# Tuning an antibody against a YcfA-like protein

The target is a bacterial YcfA-like protein: MGRLSNISGKQTVKIFEKFGYAVDHQTGSHIILWHESKPILSVPNHKELAPGLLRSLIRQAEITVDEFLGNK

The starting antibody Fv, numbered sequentially along each chain: VH: EVQLQQSGAELVKPGASVKLSCKASGYTSTKYIFYWVKQRPGQGPEWIGEIYPPSGSTKFNEKFKSKATLTVDKSSSTAYIQLSSLTSEDSAVYYCSSRLLVSIGGGLKLYWGQGTTLTVSS VL: DVVMTQTPKFLLVSAGDRVTITCKASQSVNRFVAWYQQKPGQSPKLLIYYADTRYTGVPDRFTGSGYGTDFTFTISAVQAEDLAVYFCQQYLSLPRTFGGGTKLEIK

Folding the sequences together gives this model.
């Protein structure tokens, strides 16, 4: 299976925090992330994110899959 | 309780500059963002830009980038907007707003100042 | 800039009526839409954020819905105190942009 399987919403947030994102707030099923220079992100608070969604979030965060996975 | 107190009304002449203030009190966290909104009578609000006090980082509406300068005095928790080369088009109410960056599980925390009326008159 | 087209511009209704206001975004803003109430002489008050989440303390007669480009704000049974101008606002893209507003008057 792909390299981005079995990664939760909360794990994704913790990884993005290492790239300068901060939690703005949470609304129900989504954790909203803010960055000084990067786009706002909406991360579903699910036990496992769909790999396609996670790849899209990584692209929006302007980092590589290797950089993301290196901070697991 | 968080409160945002804005400076008083201003009457200024065209071509001048003015500096408006927004003082925050009651914060329990240092991670918050100030932003500014312009509202002319009978019109929808316009977002001017925001500043993040810990780093001084700003984001701007390009429409206002040459008109407005955003600064902050961290020691007094006061945000400022300076408006330059004033014209009658700058006459409006200017609001500050502030948003806390919270932890996972925390809901949105958003606060507004009372507004400052700026009148530019020859 | 993302344009938020808000309709209607004006509503005159009776107490107890259902009010519906819409905003259409010129490009997708996902769920990053807020709804504000502004009473005469006051600063804006946040009612709804993330399309459908009520801000703390907001009565449940105020609701929001939508995704992408089409957003709806509803007051289920209007009260006299709801006299105000209502604005949508998108906050996905810079600059943040507001709708033109809906003035609500009560007979």
């Amino acid at each position: 299976m792909g390299r981005l399987s079995n990664i939760s919403g909360k794990q994704t947030v913790k990884i993005f925090e290492k790239f300068g994102y901060a939690v703005d707030h949470q609304t129900g099923s989504h954790i909203i992330l803010w960055h000084e220079s990067k786009p706002i992100l909406s991360v579903p608070n699910h036990k496992e994110l769909a790999p396609g969604l996670l790849r899209s979030l990584i692209r929006q965060a302007e980092i590589t899959v290797d950089e993301f996975l290196g901070n697991k | 309780e968080v409160q945002l107190q804005q400076s008083g009304a201003e009457l200024v002449k065209p071509g001048a500059s003015v500096k408006l203030s927004c003082k925050a009190s009651g914060y329990t966290s240092t991670k918050y963002i100030f932003y500014w909104v312009k509202q002319r009578p009978g019109q929808g609000p316009e977002w001017i830009g925001e500043i993040y006090p810990p780093s001084g980082s700003t984001k701007f509406n390009e429409k206002f980038k040459s008109k407005a300068t955003l600064t902050v005095d961290k020691s007094s928790s006061t945000a400022y907007i300076q408006l330059s080369s004033l014209t009658s088009e700058d006459s409006a109410v200017y609001y500050c707003s502030s948003r806390l960056l919270v932890s996972i599980g925390g809901g949105l925390k958003l606060y507004w100042g009372q507004g400052t009326t700026l009148t530019v008159s020859s | 800039d993302v344009v938020m087209t808000q309709t209607p511009k004006f509503l005159l209704v009776s107490a107890g009526d259902r009010v519906t206001i819409t905003c259409k975004a010129s490009q997708s803003v996902n769920r990053f839409v807020a709804w504000y109430q502004q009473k005469p002489g006051q600063s804006p008050k946040l009612l709804i954020y993330y399309a459908d989440t009520r801000y703390t303390g907001v009565p449940d007669r105020f609701t929001g819905s939508g995704y992408g480009t089409d957003f709806t704000f509803t007051i289920s049974a209007v009260q006299a105190e709801d006299l105000a101008v209502y604005f949508c606002q998108q906050y996905l893209s810079l600059p943040r942009t507001f709708g033109g507003g809906t003035k609500l008057e009560i007979k």

Every structure and outcome here is a computed prediction, not a measurement.

## Round 1

Does VH Tyr52 to Ile make this antibody a weaker binder of the target?

Prediction: Yes, much weaker. In the parent, the best design so far, this CDR-H2 tyrosine rests against target Trp34 and Glu36. With isoleucine, no reliable complex emerges. A short, branched side chain probably cannot replace the broad aromatic surface. The parent stays.

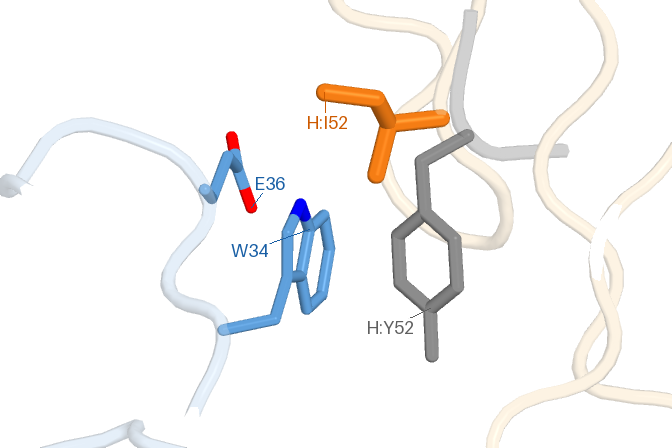
VH Tyr52 to Ile beside target Trp34 and Glu36, with the old side chain gray, the new one orange and target residues blue. The close-ups each come from a single predicted structure, whose polar contacts are dashed; the text follows the consensus of the predictions, so the two can differ.

## Round 2

Does VH Arg99 to His weaken binding?

Prediction: Yes, severely. Arg99, in CDR-H3, lies against target Asp24 and forms a salt bridge with it. Histidine is shorter and mostly uncharged at neutral pH, so it is unlikely to preserve that pairing. The variant finds no convincing binding position, and arginine remains.

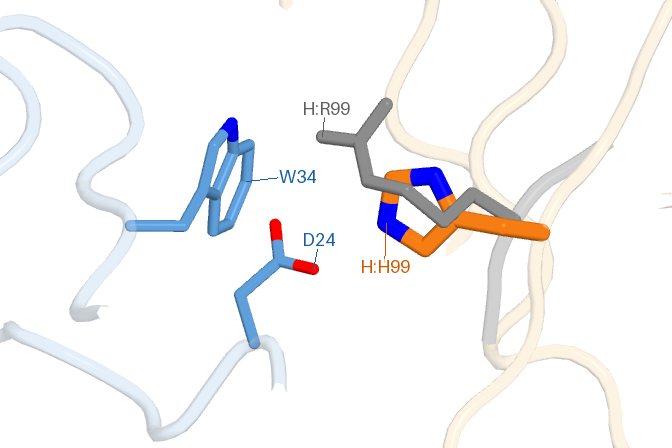
VH Arg99 to His, overlaid on the parent's pose near target Asp24 and Trp34.

## Round 3

With VH Ser57 to Gly and VH Leu108 to Gln, would you call the result a stronger or weaker binder?

Prediction: Weaker. Ser57 in CDR-H2 sits against target Glu36, which glycine only grazes. In CDR-H3, Gln108 still meets target His25, but with a more polar side chain than leucine's. Either substitution could be responsible, and neither is kept.

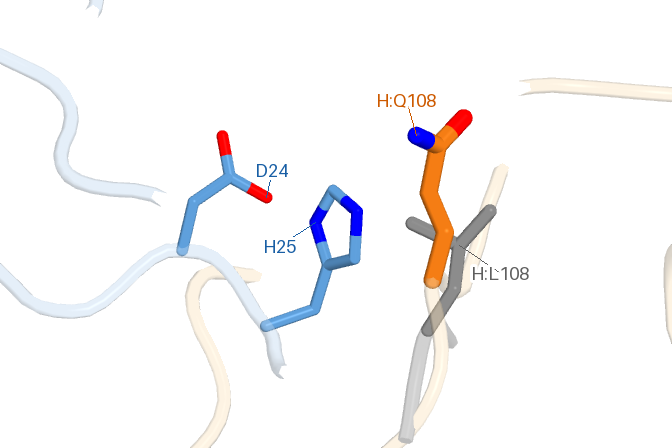
VH Leu108 to Gln beside target Asp24 and His25.

## Round 4

Does VH Leu101 to Val make the antibody a weaker binder?

Prediction: Yes, far weaker. This CDR-H3 leucine touches both target Asp24 and Trp34, and the valine variant cannot be docked with confidence. Both side chains are hydrophobic, which suggests that leucine's reach and shape matter. Leucine stays.

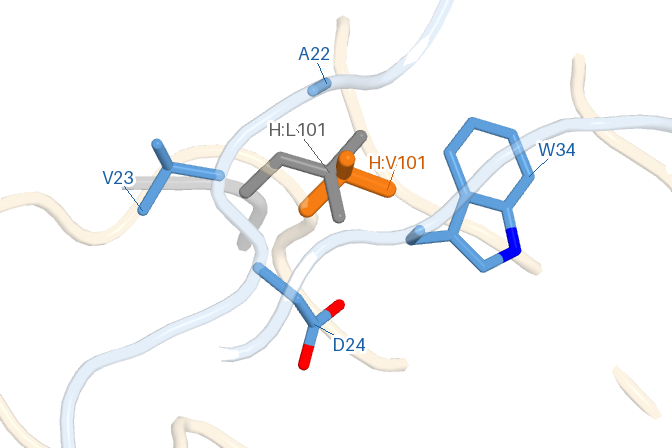
VH Leu101 to Val near target Ala22, Val23, Asp24 and Trp34.

## Round 5

Do VH Ser103 to Trp, VH Gly106 to Glu and VL Tyr49 to Asn together weaken binding?

Prediction: Yes, greatly. In the parent's CDR-H3, Ser103 brushes target Val23 and Gly106 makes a backbone hydrogen bond with target Gln26. Framework residue VL Tyr49 leans on target His25. The variant yields no dependable complex, so the blame cannot be divided. All three are dropped.

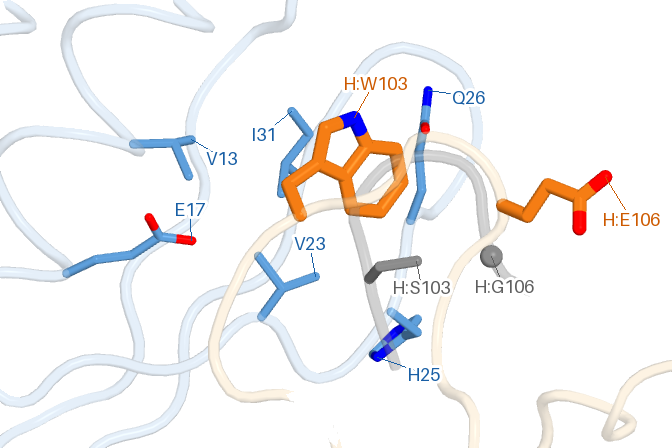
VH Ser103 to Trp and Gly106 to Glu, with target Val13, Glu17, Val23, His25, Gln26 and Ile31.

## Round 6

Would VH Ser57 to Val give a stronger or weaker binder?

Prediction: Neither; it is comparable to before. Valine lies against target Glu36 as serine does, suggesting that the hydroxyl is dispensable. Elsewhere, VL Thr53 settles against target Thr27, with no evident benefit. The parent is retained.

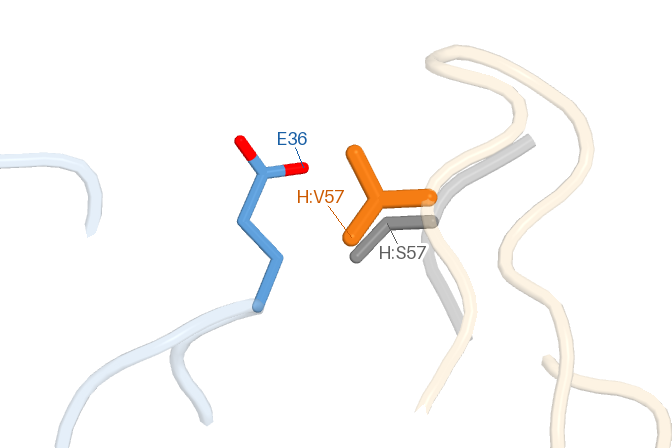
VH Ser57 to Val beside target Glu36.

## Round 7

Do VH Ser103 to Asn and VH Leu108 to Arg make this a weaker binder?

Prediction: Yes, much weaker, with no trustworthy pose. Asparagine enlarges a residue that only skims target Val23, while arginine puts a long, charged side chain where leucine meets target His25. Both positions have appeared in earlier losses, but never alone, so the cause is unresolved. Neither substitution survives.

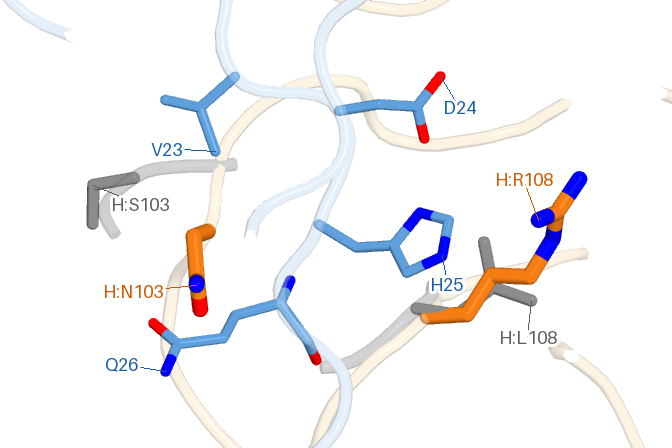
VH Ser103 to Asn and Leu108 to Arg, overlaid on the parent's pose near target Val23, Asp24, His25 and Gln26.

## Round 8

Does VH Tyr52 to Val weaken binding?

Prediction: Yes, sharply. As with isoleucine, replacing the ring that contacts target Trp34 and Glu36 leaves no credible complex. Hydrophobicity alone seems insufficient here, and tyrosine stays.

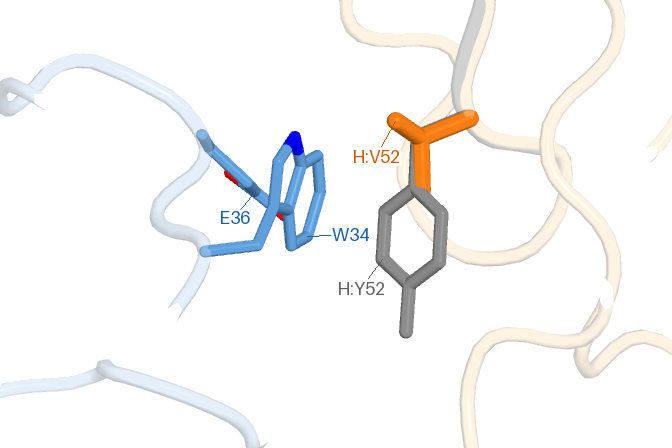
VH Tyr52 to Val, overlaid on the parent's pose beside target Trp34 and Glu36.

## Round 9

If VH Tyr52 to Asn, VH Val102 to Ile and VH Gly106 to Ser are combined, is the binder stronger or weaker?

Prediction: Far weaker, and its placement is uncertain. In the parent, Val102 touches target His25 and pairs its backbone with target Val23 and Asp24, while Gly106 pairs with target Gln26. Losing the Tyr52 ring could suffice, given rounds 1 and 8, though the other substitutions may contribute. The set is discarded.

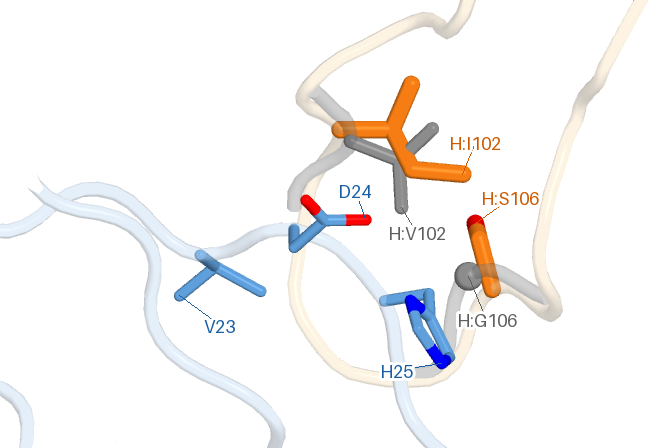
VH Val102 to Ile and Gly106 to Ser near target Val23, Asp24 and His25.

## Round 10

Do VH Ser57 to Ala and VL Tyr91 to Trp make the antibody a weaker binder?

Prediction: No, a stronger one. Alanine keeps the contact with target Glu36. In CDR-L3, tryptophan retains tyrosine's contact with target Ile40 and also reaches target His25. The larger ring plausibly fills the space better, but neither substitution is tested alone. Both enter the new parent.

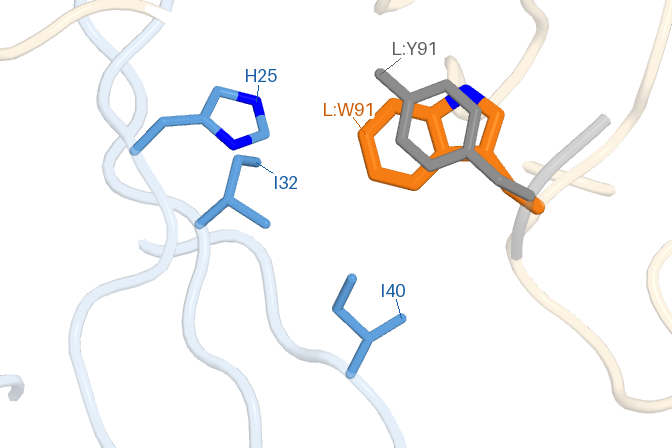
VL Tyr91 to Trp among target His25, Ile32 and Ile40.

## Round 11

Do VH Leu101 to Ile, VH Val102 to Lys and VH Ser103 to Ile weaken binding?

Prediction: Yes, drastically. In the parent, this CDR-H3 stretch runs along target Val23, Asp24 and His25, with Leu101 also reaching target Trp34. No reliable complex remains. Isoleucine at 101 branches near the backbone, like the valine of round 4, but the new charge at 102 or bulk at 103 could also hurt. The parent stands.

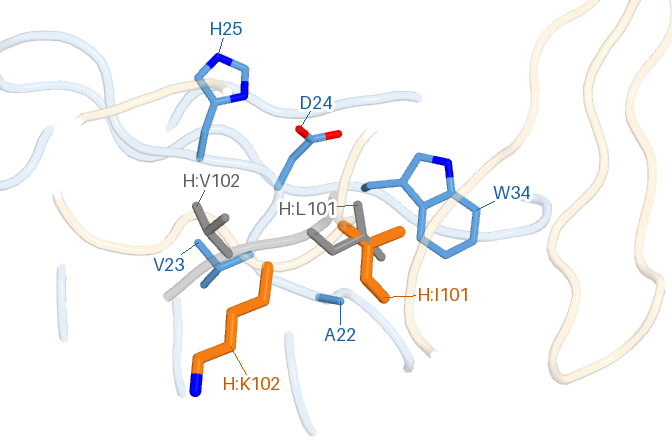
VH Val102 to Lys and Leu101 to Ile, overlaid on the parent's pose near target Ala22, Val23, Asp24, His25 and Trp34.

## Round 12

Would you call the VL Tyr50 to Met variant a stronger or weaker binder?

Prediction: Weaker. This CDR-L2 tyrosine covers target Thr27, His30, Ile32 and Ser42, and hydrogen-bonds to that serine. Methionine, lacking both ring and hydroxyl, keeps only Thr27 and Ile32. A regained backbone bond between VH Val102 and target Val23 apparently cannot compensate. Tyrosine is kept.

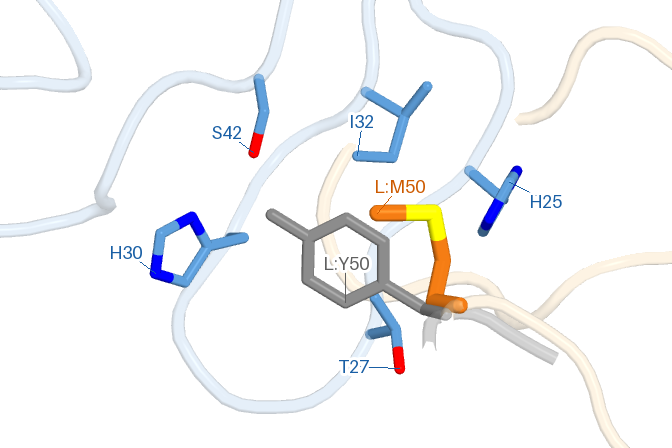
VL Tyr50 to Met with target His25, Thr27, His30, Ile32 and Ser42.

## Round 13

Does VH Gly106 to Glu make this a weaker binder?

Prediction: No, a stronger one. The backbone hydrogen bond to target Gln26 persists and no new contact appears, so the contacts do not explain the gain. Glu106 is carried forward. It was also part of the losing trio in round 5, on an earlier parent: a poor combination can hide a useful substitution.

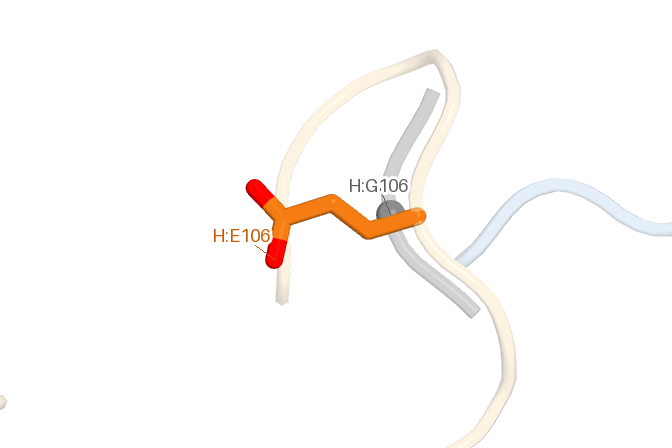
VH Gly106 to Glu, with no target residue near enough to be drawn.

## Round 14

Do VH Glu50 to Val, VH Val102 to Ser and VL Trp91 to Glu weaken binding?

Prediction: Yes, by a wide margin. In CDR-H2, Val50 loses glutamate's hydrogen bond to target Trp34. Ser102 keeps the backbone bond to target Asp24 but no longer presses on target His25. VL Glu91 scarcely reaches target Ile40, whereas tryptophan covers it along with His25 and Ile32.

VH Lys59 also shifts to target Ser37, giving up target Glu36 and its hydrogen bond to the target His35 backbone. With so many losses, no single substitution can be blamed, and none is adopted.

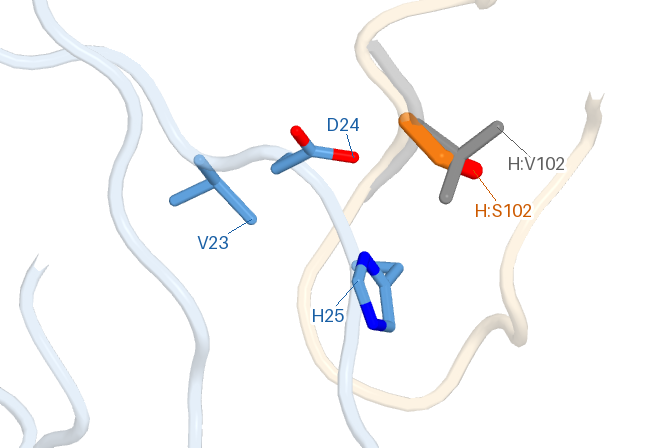
VH Val102 to Ser beside target Val23, Asp24 and His25.

## Round 15

With VH Lys109 to Gln, VL Tyr49 to Ser and VL Ala51 to Val, is the binder stronger or weaker?

Prediction: Stronger. VH 109 in CDR-H3 and VL 51 in CDR-L2 make no lasting target contact before or after, and VL Ser49 gives up tyrosine's faint contacts with target His25 and Thr27. VL Phe32 also loses target Ile32, and VL Trp91 loses target His25. These contacts do not account for the improvement, which may be indirect. All three substitutions are kept.

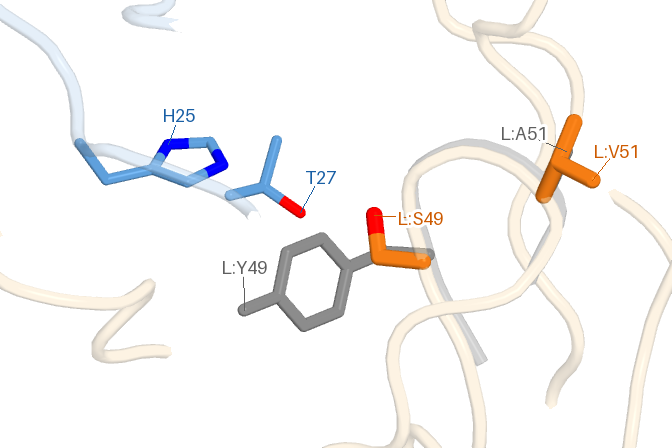
VL Tyr49 to Ser and Ala51 to Val near target His25 and Thr27.

## What this target wants

The best design carries VH Ala57, Glu106 and Gln109 with VL Ser49, Val51 and Trp91. Its modelled interface is confident, and it is predicted to bind far better than the starting antibody.

Its sequence: VH: EVQLQQSGAELVKPGASVKLSCKASGYTSTKYIFYWVKQRPGQGPEWIGEIYPPSGATKFNEKFKSKATLTVDKSSSTAYIQLSSLTSEDSAVYYCSSRLLVSIGEGLQLYWGQGTTLTVSS VL: DVVMTQTPKFLLVSAGDRVTITCKASQSVNRFVAWYQQKPGQSPKLLISYVDTRYTGVPDRFTGSGYGTDFTFTISAVQAEDLAVYFCQQWLSLPRTFGGGTKLEIK

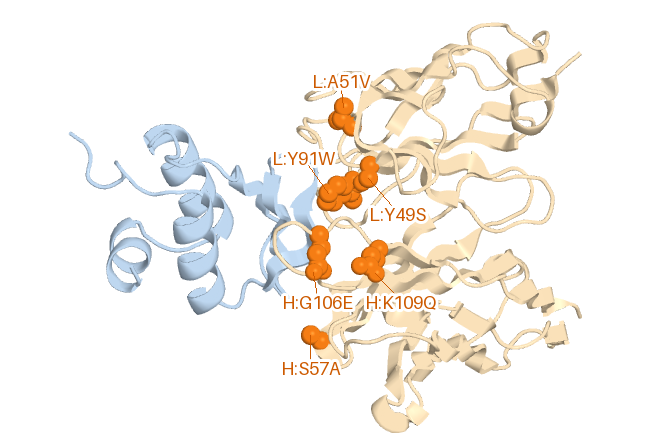
The final complex, with the target pale blue, the antibody pale orange and side chains that differ from the start as orange spheres.

Around target Trp34 and Asp24, the predictions favor an aromatic ring at VH 52, a long positive side chain at VH 99 and leucine's reach at VH 101. VH Glu50 hydrogen-bonds to target Trp34, and CDR-H3 holds the target strand through backbone bonds at VH 102, 105 and 106. Hydrophobic residues at VH 102 and 108 seem to suit target His25, although these positions and VH 50 are only varied in combinations.

On the light chain, the predictions favor tyrosine at VL 50 for its broad contact and hydrogen bond to target Ser42, and probably a large aromatic at VL 91 over target Ile32 and Ile40.

There is room to vary VH 57, which accepts serine, alanine or valine, and VH 106, where glutamate is favored over glycine. The substitutions to avoid are those that shrink the key aromatic side chains, shorten VH Leu101 or remove the charge facing target Asp24.